# Shaping an antibody against bile acid 7-alpha dehydratase

Bile acid 7-alpha dehydratase is an enzyme that helps gut bacteria convert primary bile acids into secondary ones. The site considered here spans a helix, several strands and nearby loops, and it mixes nonpolar side chains with charges of both signs.

The target sequence is: MAFDLEAAEQIRQQKAKYCRYVDTKQFDAWEGIFKPDAKITFYNLDNSVMAEFNSIAELSAMSRRLFANAQTIHQTHNSEIEFKSATEATAIWSMEDWHIYAAKDGNPSKTMHGYGFYHEKWERINNDWRLARLELRRNILTYT

The starting binder is an antibody Fv, made of heavy chain (HC) and light chain (LC) variable domains: VH: EVQLVQSGAEVKKPGASVKVSCKASGYLTWADYVYWVRQAPGQGLEWIGEIQALLQVANFNEKFKSRATLTVDTSTSTAYLELSSLRSEDTAVYYCARVAVEYYWGQGTLVTVSS VL: DIQMTQSPSSLSASVGDRVTITCKASQNIYGTVAWFQQKPGKAPKGLIRSSSTLNSGVPSRFSGSGSGTDFTLTISSLQPEDFATYYCQQPLLDFVTFGQGTKVEIK

Computed backbone of the complex, before any changes:
Amino acid sequence: MAFDLEAAEQIRQQKAKYCRYVDTKQFDAWEGIFKPDAKITFYNLDNSVMAEFNSIAELSAMSRRLFANAQTIHQTHNSEIEFKSATEATAIWSMEDWHIYAAKDGNPSKTMHGYGFYHEKWERINNDWRLARLELRRNILTYT
Amino acid sequence: EVQLVQSGAEVKKPGASVKVSCKASGYLTWADYVYWVRQAPGQGLEWIGEIQALLQVANFNEKFKSRATLTVDTSTSTAYLELSSLRSEDTAVYYCARVAVEYYWGQGTLVTVSS
Amino acid sequence: DIQMTQSPSSLSASVGDRVTITCKASQNIYGTVAWFQQKPGKAPKGLIRSSSTLNSGVPSRFSGSGSGTDFTLTISSLQPEDFATYYCQQPLLDFVTFGQGTKVEIK
């Protein structure tokens, strides 16, 4: 089966939008990148589960509160995309994120800076590629 | 499994302050929130506020915002609620909870405010 | 603030009964409802998250359903350990809010 370059570009654009939407607090659009029942898992540096969400609504509820008083930037690169079928793909991304939480209510400003990998499953539904599974495994994570 | 152990019961006079501690047995992470919830005798659950454990980003129920302070000592994995200008209606059991996906609750701390 | 209203405020039931508790939100909260059980003198215990997902260790007789503004907790066959007060909760937006509770008592 030949590698589908057009589908791969569509997945890359969806992941770019993922990053831009969350970082500009366009949460409704960000949720639309996912299947509603997508499973999301974030891991600690020691590979234990940090957090797990059984839907984008659950992840988005937490993210909206966490980022309300924050500036964030997520960047992804070095995509490795494999097609399992015409409608199913996996992707691995190198990623970096930077979070700056403003001082508020007597609490000092905090910064979180991380590097790692997204491991993903994407599914094509009605000519749109939607994120079905998301894992974030950071290799480097610094707080200041 | 994370265990949360809260400080003991307190008796306070109106106008005083109280500080309740909540020690987590495990390491607190980026995703962990510590919620504070209280329950007056015979009443339902009332959310006071939350603090993100590592980043110390806090949000409050408007009712408590002027009187409540939430902190976390990350070196001891201990969260604190301080409530000032106490009134008799602040008599309640105060709970902490560690929240990521599922809730892990502390055992509760009874705070009694009486003259 | 999002208001969470539970029905009924109390009910009496026998072991083996099917029990249904409802929770209404004042605005759309999608499927973010959680359900908790609390016994006298004890901390609350999580039962359901995301409207319908059972928490680990929770018996399968508990189920949740609903989306938008209307949510239901169902106990298919009430057991002696299920006599308790049940709360719904939403974590969306700026504030976490709880329903006022539903007390399930022995008939």
């Amino acid at each position: 089966m030949a590698f589908d370059l057009e589908a791969a570009e569509q997945i890359r654009q969806q992941k770019a939008k993922y990053c831009r939407y969350v970082d500009t607090k366009q949460f409704d659009a960000w949720e639309g990148i996912f299947k509603p029942d997508a499973k999301i898992t974030f891991y600690n540096l020691d590979n234990s589960v940090m957090a797990e969400f059984n839907s984008i609504a659950e992840l988005s509820a937490m993210s909206r509160r966490l980022f309300a008083n924050a500036q964030t930037i997520h960047q992804t690169h070095n995509s490795e995309i494999e097609f399992k079928s015409a409608t199913e793909a996996t992707a691995i991304w190198s990623m970096e994120d930077w979070h700056i939480y403003a001082a508020k209510d007597g609490n000092p400003s905090k910064t979180m800076h991380g590097y790692g990998f997204y491991h993903e499953k994407w599914e094509r539904i009605n000519n749109d590629w939607r994120l079905a599974r998301l894992e974030l495994r950071r290799n480097i994570l610094t707080y200041t | 499994e994370v265990q949360l152990v809260q400080s003991g019961a307190e008796v306070k006079k109106p106008g005083a302050s109280v500080k309740v501690s909540c020690k987590a047995s495990g390491y607190l992470t980026w995703a962990d929130y510590v919620y504070w919830v209280r329950q007056a005798p015979g009443q339902g659950l009332e959310w006071i506020g939350e603090i993100q454990a590592l980043l110390q980003v806090a949000n409050f129920n408007e009712k408590f915002k002027s009187r409540a302070t939430l902190t976390v000592d990350t070196s001891t994995s201990t969260a604190y609620l301080e409530l000032s200008s106490l009134r008799s209606e602040d008599t309640a059991v105060y709970y902490c909870a560690r929240v990521a996906v599922e809730y892990y609750w502390g055992q509760g701390t009874l705070v009694t405010v009486s003259s | 603030d999002i208001q969470m209203t539970q029905s009924p405020s109390s009910l009496s039931a026998s072991v083996g009964d099917r029990v249904t508790i409802t929770c209404k939100a004042s605005q759309n909260i999608y499927g973010t409802v959680a359900w908790f059980q609390q016994k006298p003198g004890k901390a609350p215990k999580g039962l359901i998250r995301s409207s319908s997902t059972l928490n680990s260790g929770v018996p399968s007789r508990f189920s949740g359903s609903g989306s938008g503004t209307d949510f239901t907790l169902t106990i298919s066959s009430l057991q002696p350990e299920d006599f308790a007060t049940y709360y719904c909760q939403q974590p969306l937006l700026d504030f976490v809010t709880f329903g006022q509770g539903t007390k399930v008592e022995i008939k």

Binder residues carry an HC or LC label, and residues without one belong to the target. Numbering runs sequentially along each chain and follows no antibody scheme.

At the start, HC W30 lies among the target's F42, M50, L66, M112 and Y143, while the second heavy chain loop, CDR-H2, reaches Y101 and its neighbors. On the helix, R65 forms a salt bridge with HC E50, and E58 forms one with LC R49.

Each trial makes a substitution in the running best and is compared with it. However plausible they look, all the structures and binding effects here are computed predictions, not measurements.

## CDR-H2 and the light chain's contact with R65

The first trial, HC L55W, is predicted to destabilize the complex. The original leucine in CDR-H2 rests against Y101, K110 and Y143, whereas the tryptophan variant cannot be placed reliably on the target. The large, rigid ring may not fit the space that leucine fills, but there are no dependable new contacts to confirm that. Leucine stays.

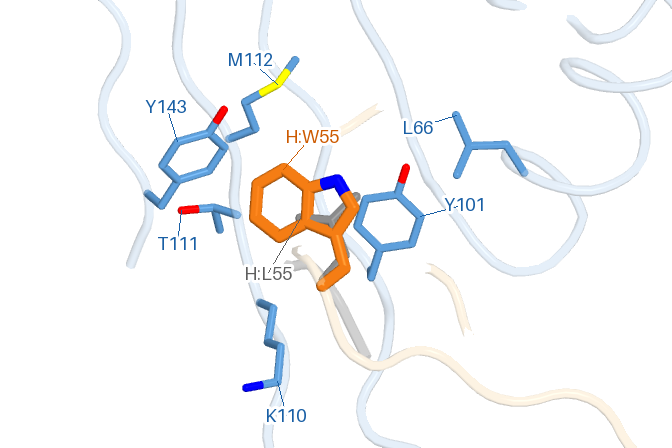
HC L55W is shown with the old side chain in gray, the new one in orange and target residues, including Y101, K110 and Y143, in blue. Here and below, any dashes link polar atoms that lie close in one sampled model; the text goes by what most predictions agree on, which may be fewer bonds.

With LC P91D, in CDR-L3, the modelled interaction gets weaker. The proline's backbone accepts a hydrogen bond from R65, and an aspartate might seem a natural partner for that arginine. Yet the variant has no trustworthy bound arrangement. One possible reason is that proline's rigid ring holds the backbone in position, a job aspartate cannot do. The substitution is dropped.

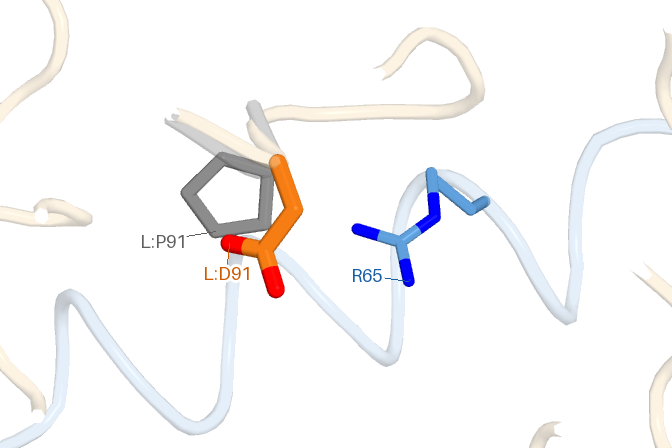
LC P91D is shown beside the target's R65, with the variant laid onto the earlier design's pose.

Back in CDR-H2, HC V57I leaves predicted binding about the same. Valine touches Y101. Isoleucine, one carbon larger, keeps that contact and also reaches N107, and the backbone of HC A58 gains a hydrogen bond to N107. These additions bring no clear benefit, so the starting design remains the running best.

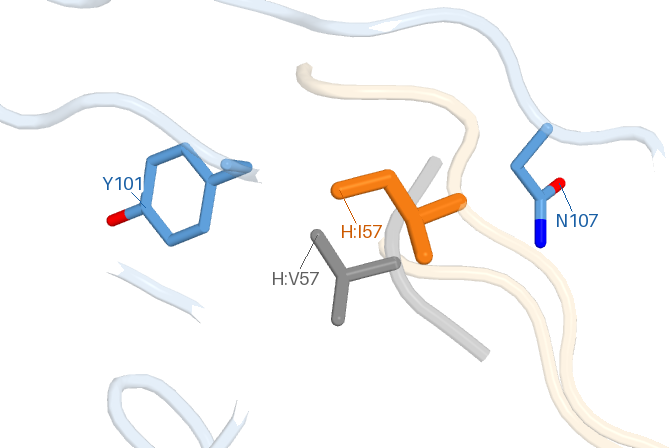
HC V57I is shown with the target's Y101 and N107.

## Nonpolar surfaces around M50 and Y101

HC A31L, in CDR-H1, is predicted to stabilize the complex. Alanine's methyl group reaches only M50, while leucine extends to F42 and M62 as well, spanning the strands and the helix. Elsewhere, HC K65 comes against D105, and HC V101 loses touch with E52. The likeliest source of the gain is that leucine shields more of this oily surface from water. The variant becomes the running best.

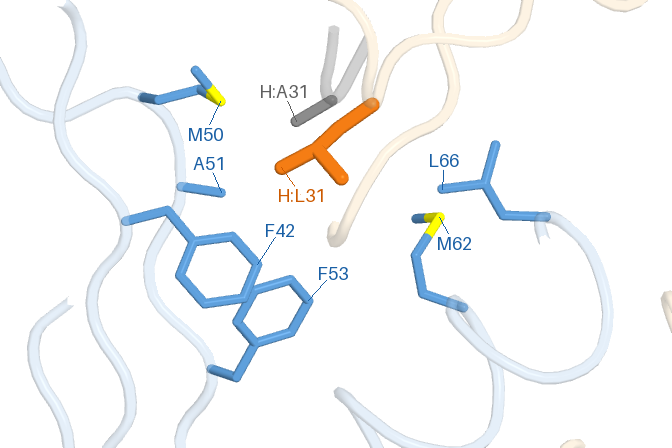
HC A31L is shown among target residues including F42, M50 and M62.

The HC L55R variant is predicted to bind more weakly. In the running best, this CDR-H2 leucine lies against Y101 and Y143, and with arginine the binding geometry becomes uncertain. Arginine can pair well with aromatic rings, but like tryptophan it is longer and more polar than leucine. Together the two results suggest a place suited to a compact nonpolar group, and leucine is kept.

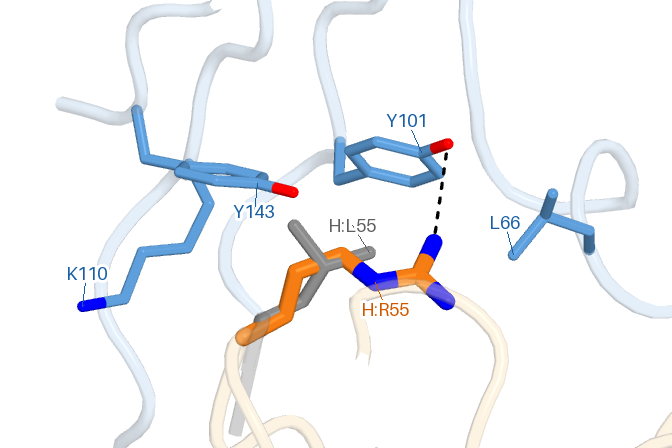
HC L55R is shown with the target's L66, Y101, K110 and Y143.

HC T29E is predicted to destabilize the complex severely. This CDR-H1 threonine sits against M50, and the glutamate variant yields no reliable bound structure. Putting a negative charge beside a methionine could mean stripping away its water without supplying a partner, although that explanation is only an inference. Threonine remains.

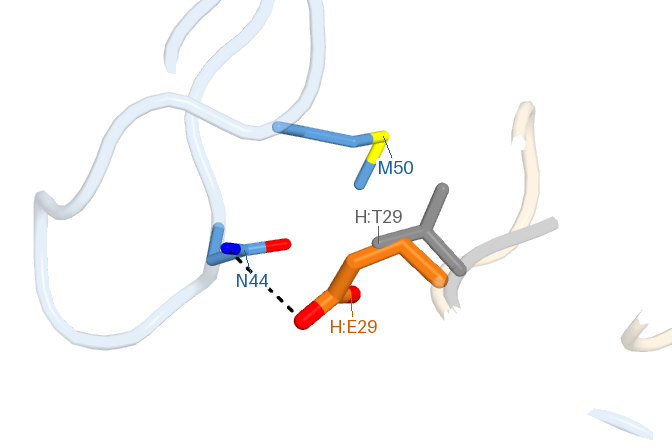
HC T29E is shown near the target's N44 and M50.

## Polar contacts at E58 and around CDR-H2

With LC S50D, in CDR-L2, the modelled interaction is essentially unchanged. Serine touches E58, and aspartate keeps the contact while bringing two negative charges close together. Meanwhile, HC Y33 gains a contact with L66, and HC L31 loses its contact with F42. Water may soften the expected repulsion, but the contacts do not settle why the result is neutral. The substitution is not carried forward.

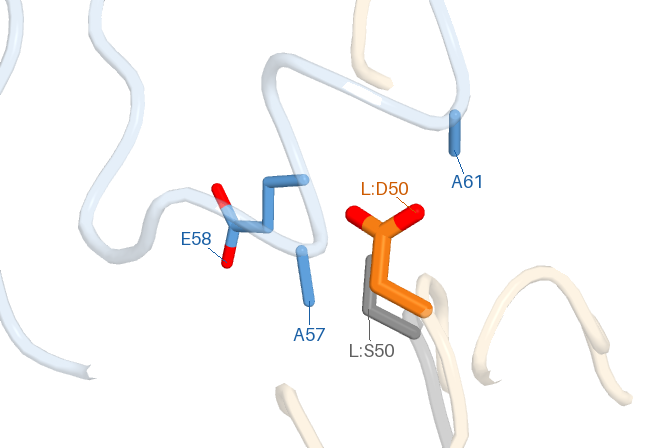
LC S50D is shown with the target's A57, E58 and A61.

HC L55N makes the modelled interaction weaker. Asparagine still meets Y101 but gives up leucine's contact with Y143. Its neighbors shift too: HC Q52 meets L66, HC V57 meets K104, and the backbone of HC Q56 hydrogen bonds to N107. Salt bridges are lost between HC K65 and D105 and between LC D94 and K104.

Asparagine is close to leucine in size, so excess bulk cannot explain all three results at this position. A preference for leucine's shape and nonpolar character together fits better. The running best keeps its leucine.

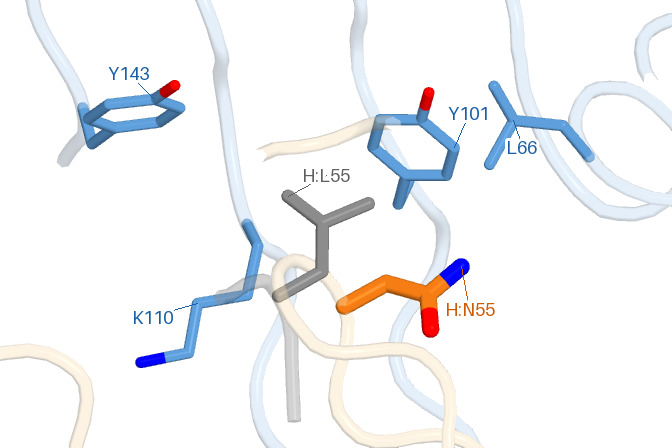
HC L55N is shown alongside the target's L66, Y101, K110 and Y143.

## CDR-H1 and CDR-H3 along the strands

The HC W30Y variant is predicted to bind more tightly. In the running best, this CDR-H1 tryptophan nestles among M50, L66, H99, M112 and Y143. Tyrosine preserves all of those contacts and also lies against R138, forming a hydrogen bond with it. HC L55 regains its contact with K110 as well.

Tyrosine probably suits this pocket because its ring serves the nonpolar walls while its hydroxyl can partner the arginine. HC W30Y joins HC A31L in the running best.

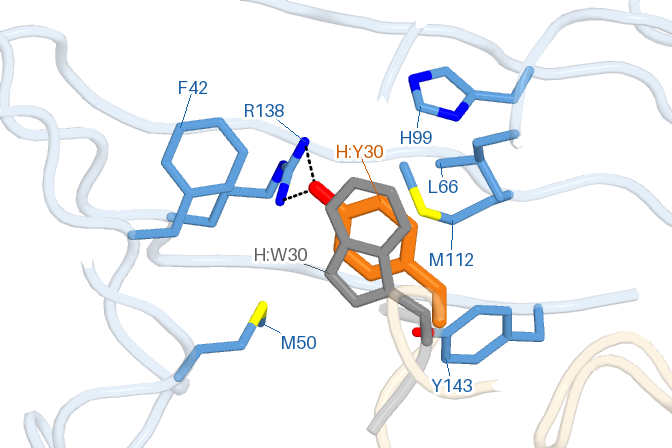
HC W30Y is shown among target residues including M50, L66, H99, M112, R138 and Y143.

HC Y27R, in the same loop, has no clear effect on predicted stability. Tyrosine hydrogen bonds to D46. Arginine replaces that bond with a salt bridge and touches N44, while the contact between HC L55 and K110 disappears. Trading one polar interaction for another may yield little when water competes for both. Tyrosine is retained.

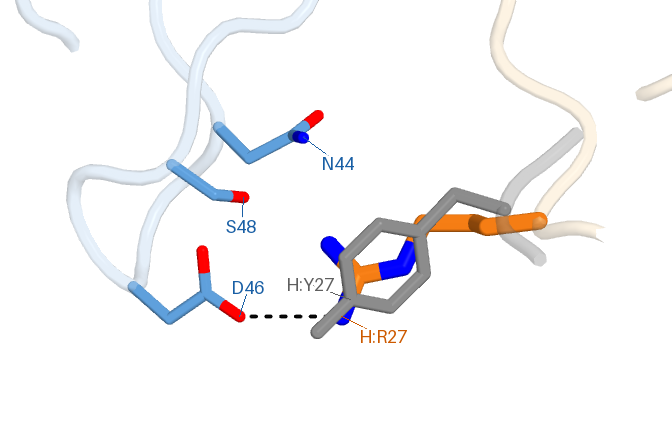
HC Y27R is shown with the target's N44, D46 and S48.

In CDR-H3, HC V101F gives a variant predicted to bind about as tightly as the running best. Valine leans on F53, and phenylalanine covers both F53 and A51. There is evidently room for a ring in the model, but the contacts do not explain why the wider coverage earns nothing. Valine stays.

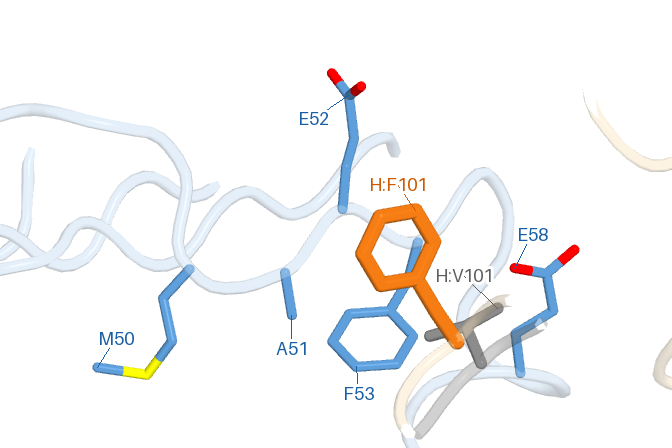
HC V101F is shown beside target residues including A51, E52 and F53.

With HC Y30T, the modelled interaction gets much weaker. Threonine keeps only the contact with Y143, losing M50, L66, H99, M112 and R138, including the hydrogen bond. The effects spread: HC V101 leaves F53, and LC R49 loses its salt bridge with E58. New contacts of HC L31 with A51, LC Y30 with A57 and LC L92 with A61 do not compensate.

A hydroxyl alone therefore seems insufficient. Tryptophan and tyrosine both reach across the pocket with an aromatic ring, which threonine lacks. HC Y30 is kept.

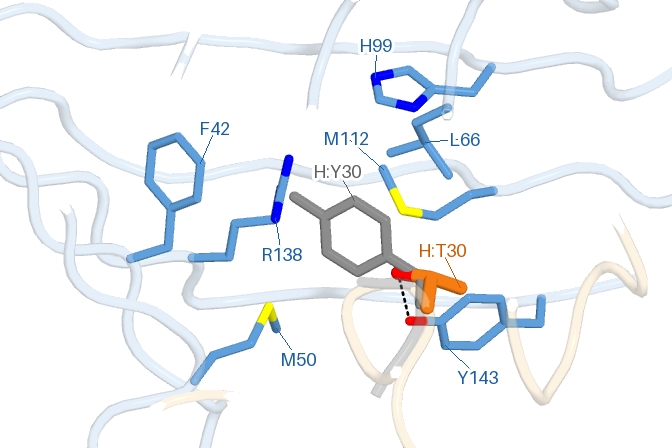
HC Y30T is shown with target residues including M50, L66, M112, R138 and Y143.

## CDR-L3 and the face of the helix

LC L93S leaves the predicted stability of the complex about level. Neither leucine nor serine makes a lasting target contact from this CDR-L3 position, which probably explains why a marked change in size and polarity matters so little. The running best is unchanged.

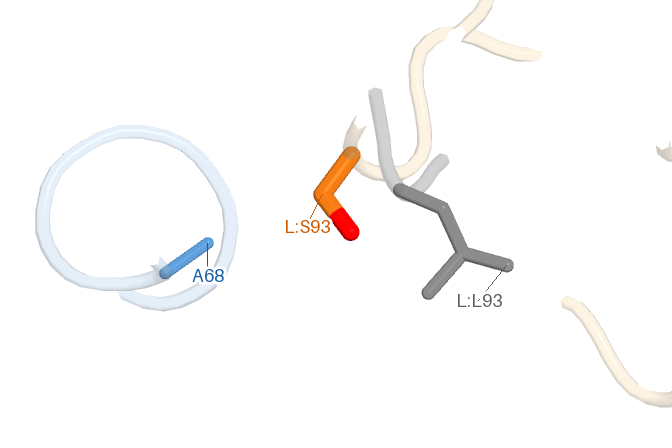
LC L93S is shown with the target's A68.

HC Y33W, in CDR-H1, is predicted to stabilize the complex. In the running best, tyrosine touches only L66, whereas tryptophan lies across M62, R65 and L66 on neighboring turns of the helix. Its broader ring plausibly covers more of the methionine and leucine while giving the arginine a flat surface to rest on. The substitution is carried forward.

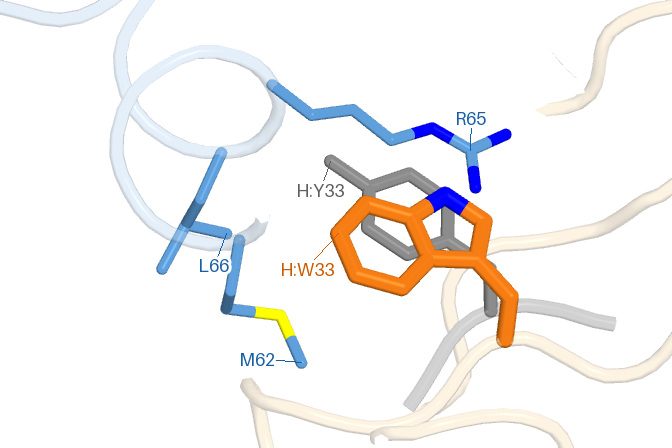
HC Y33W is shown with the target's M62, R65 and L66.

## The interface as a whole

The best design overall carries HC W30Y/A31L/Y33W, all in CDR-H1. It is predicted to bind far more tightly than the starting design, though confidence in its modelled interface is moderate.

Its sequence is: VH: EVQLVQSGAEVKKPGASVKVSCKASGYLTYLDWVYWVRQAPGQGLEWIGEIQALLQVANFNEKFKSRATLTVDTSTSTAYLELSSLRSEDTAVYYCARVAVEYYWGQGTLVTVSS VL: DIQMTQSPSSLSASVGDRVTITCKASQNIYGTVAWFQQKPGKAPKGLIRSSSTLNSGVPSRFSGSGSGTDFTLTISSLQPEDFATYYCQQPLLDFVTFGQGTKVEIK

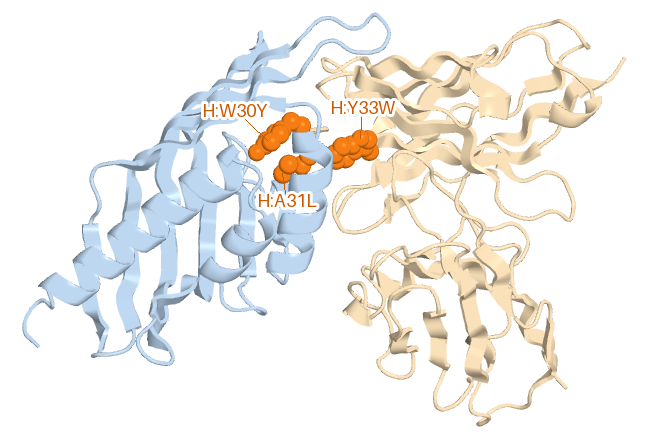
The whole final complex is shown with the target in pale blue, the binder in pale orange and the side chains changed by HC W30Y/A31L/Y33W as orange spheres.

For this target, the predictions favor a CDR-H1 that closely fits the nonpolar surface between the strands and the helix. HC position 30 calls for an aromatic ring, with tyrosine the best of those tried, likely because it also bonds to R138. HC position 31 favors leucine over alanine against F42, M50 and M62, and HC position 33 favors tryptophan's broad ring along the helix.

Around this core, the predictions favor keeping HC T29 against M50, a medium-sized nonpolar side chain at HC position 55 beside Y101, and proline at LC position 91. The final model also holds R65 through HC Y35 and HC E50, and E58 through LC R49, although no trial substitutes those residues.

The changes to avoid most are shrinking HC position 30 to threonine and placing glutamate at HC position 29, followed by bulky or polar replacements for HC L55 and aspartate at LC position 91. Extra contacts from HC positions 27, 57 and 101 leave predicted binding about the same. The modelled gains come from matching side chain shape and chemistry to the patch around M50, M62 and L66.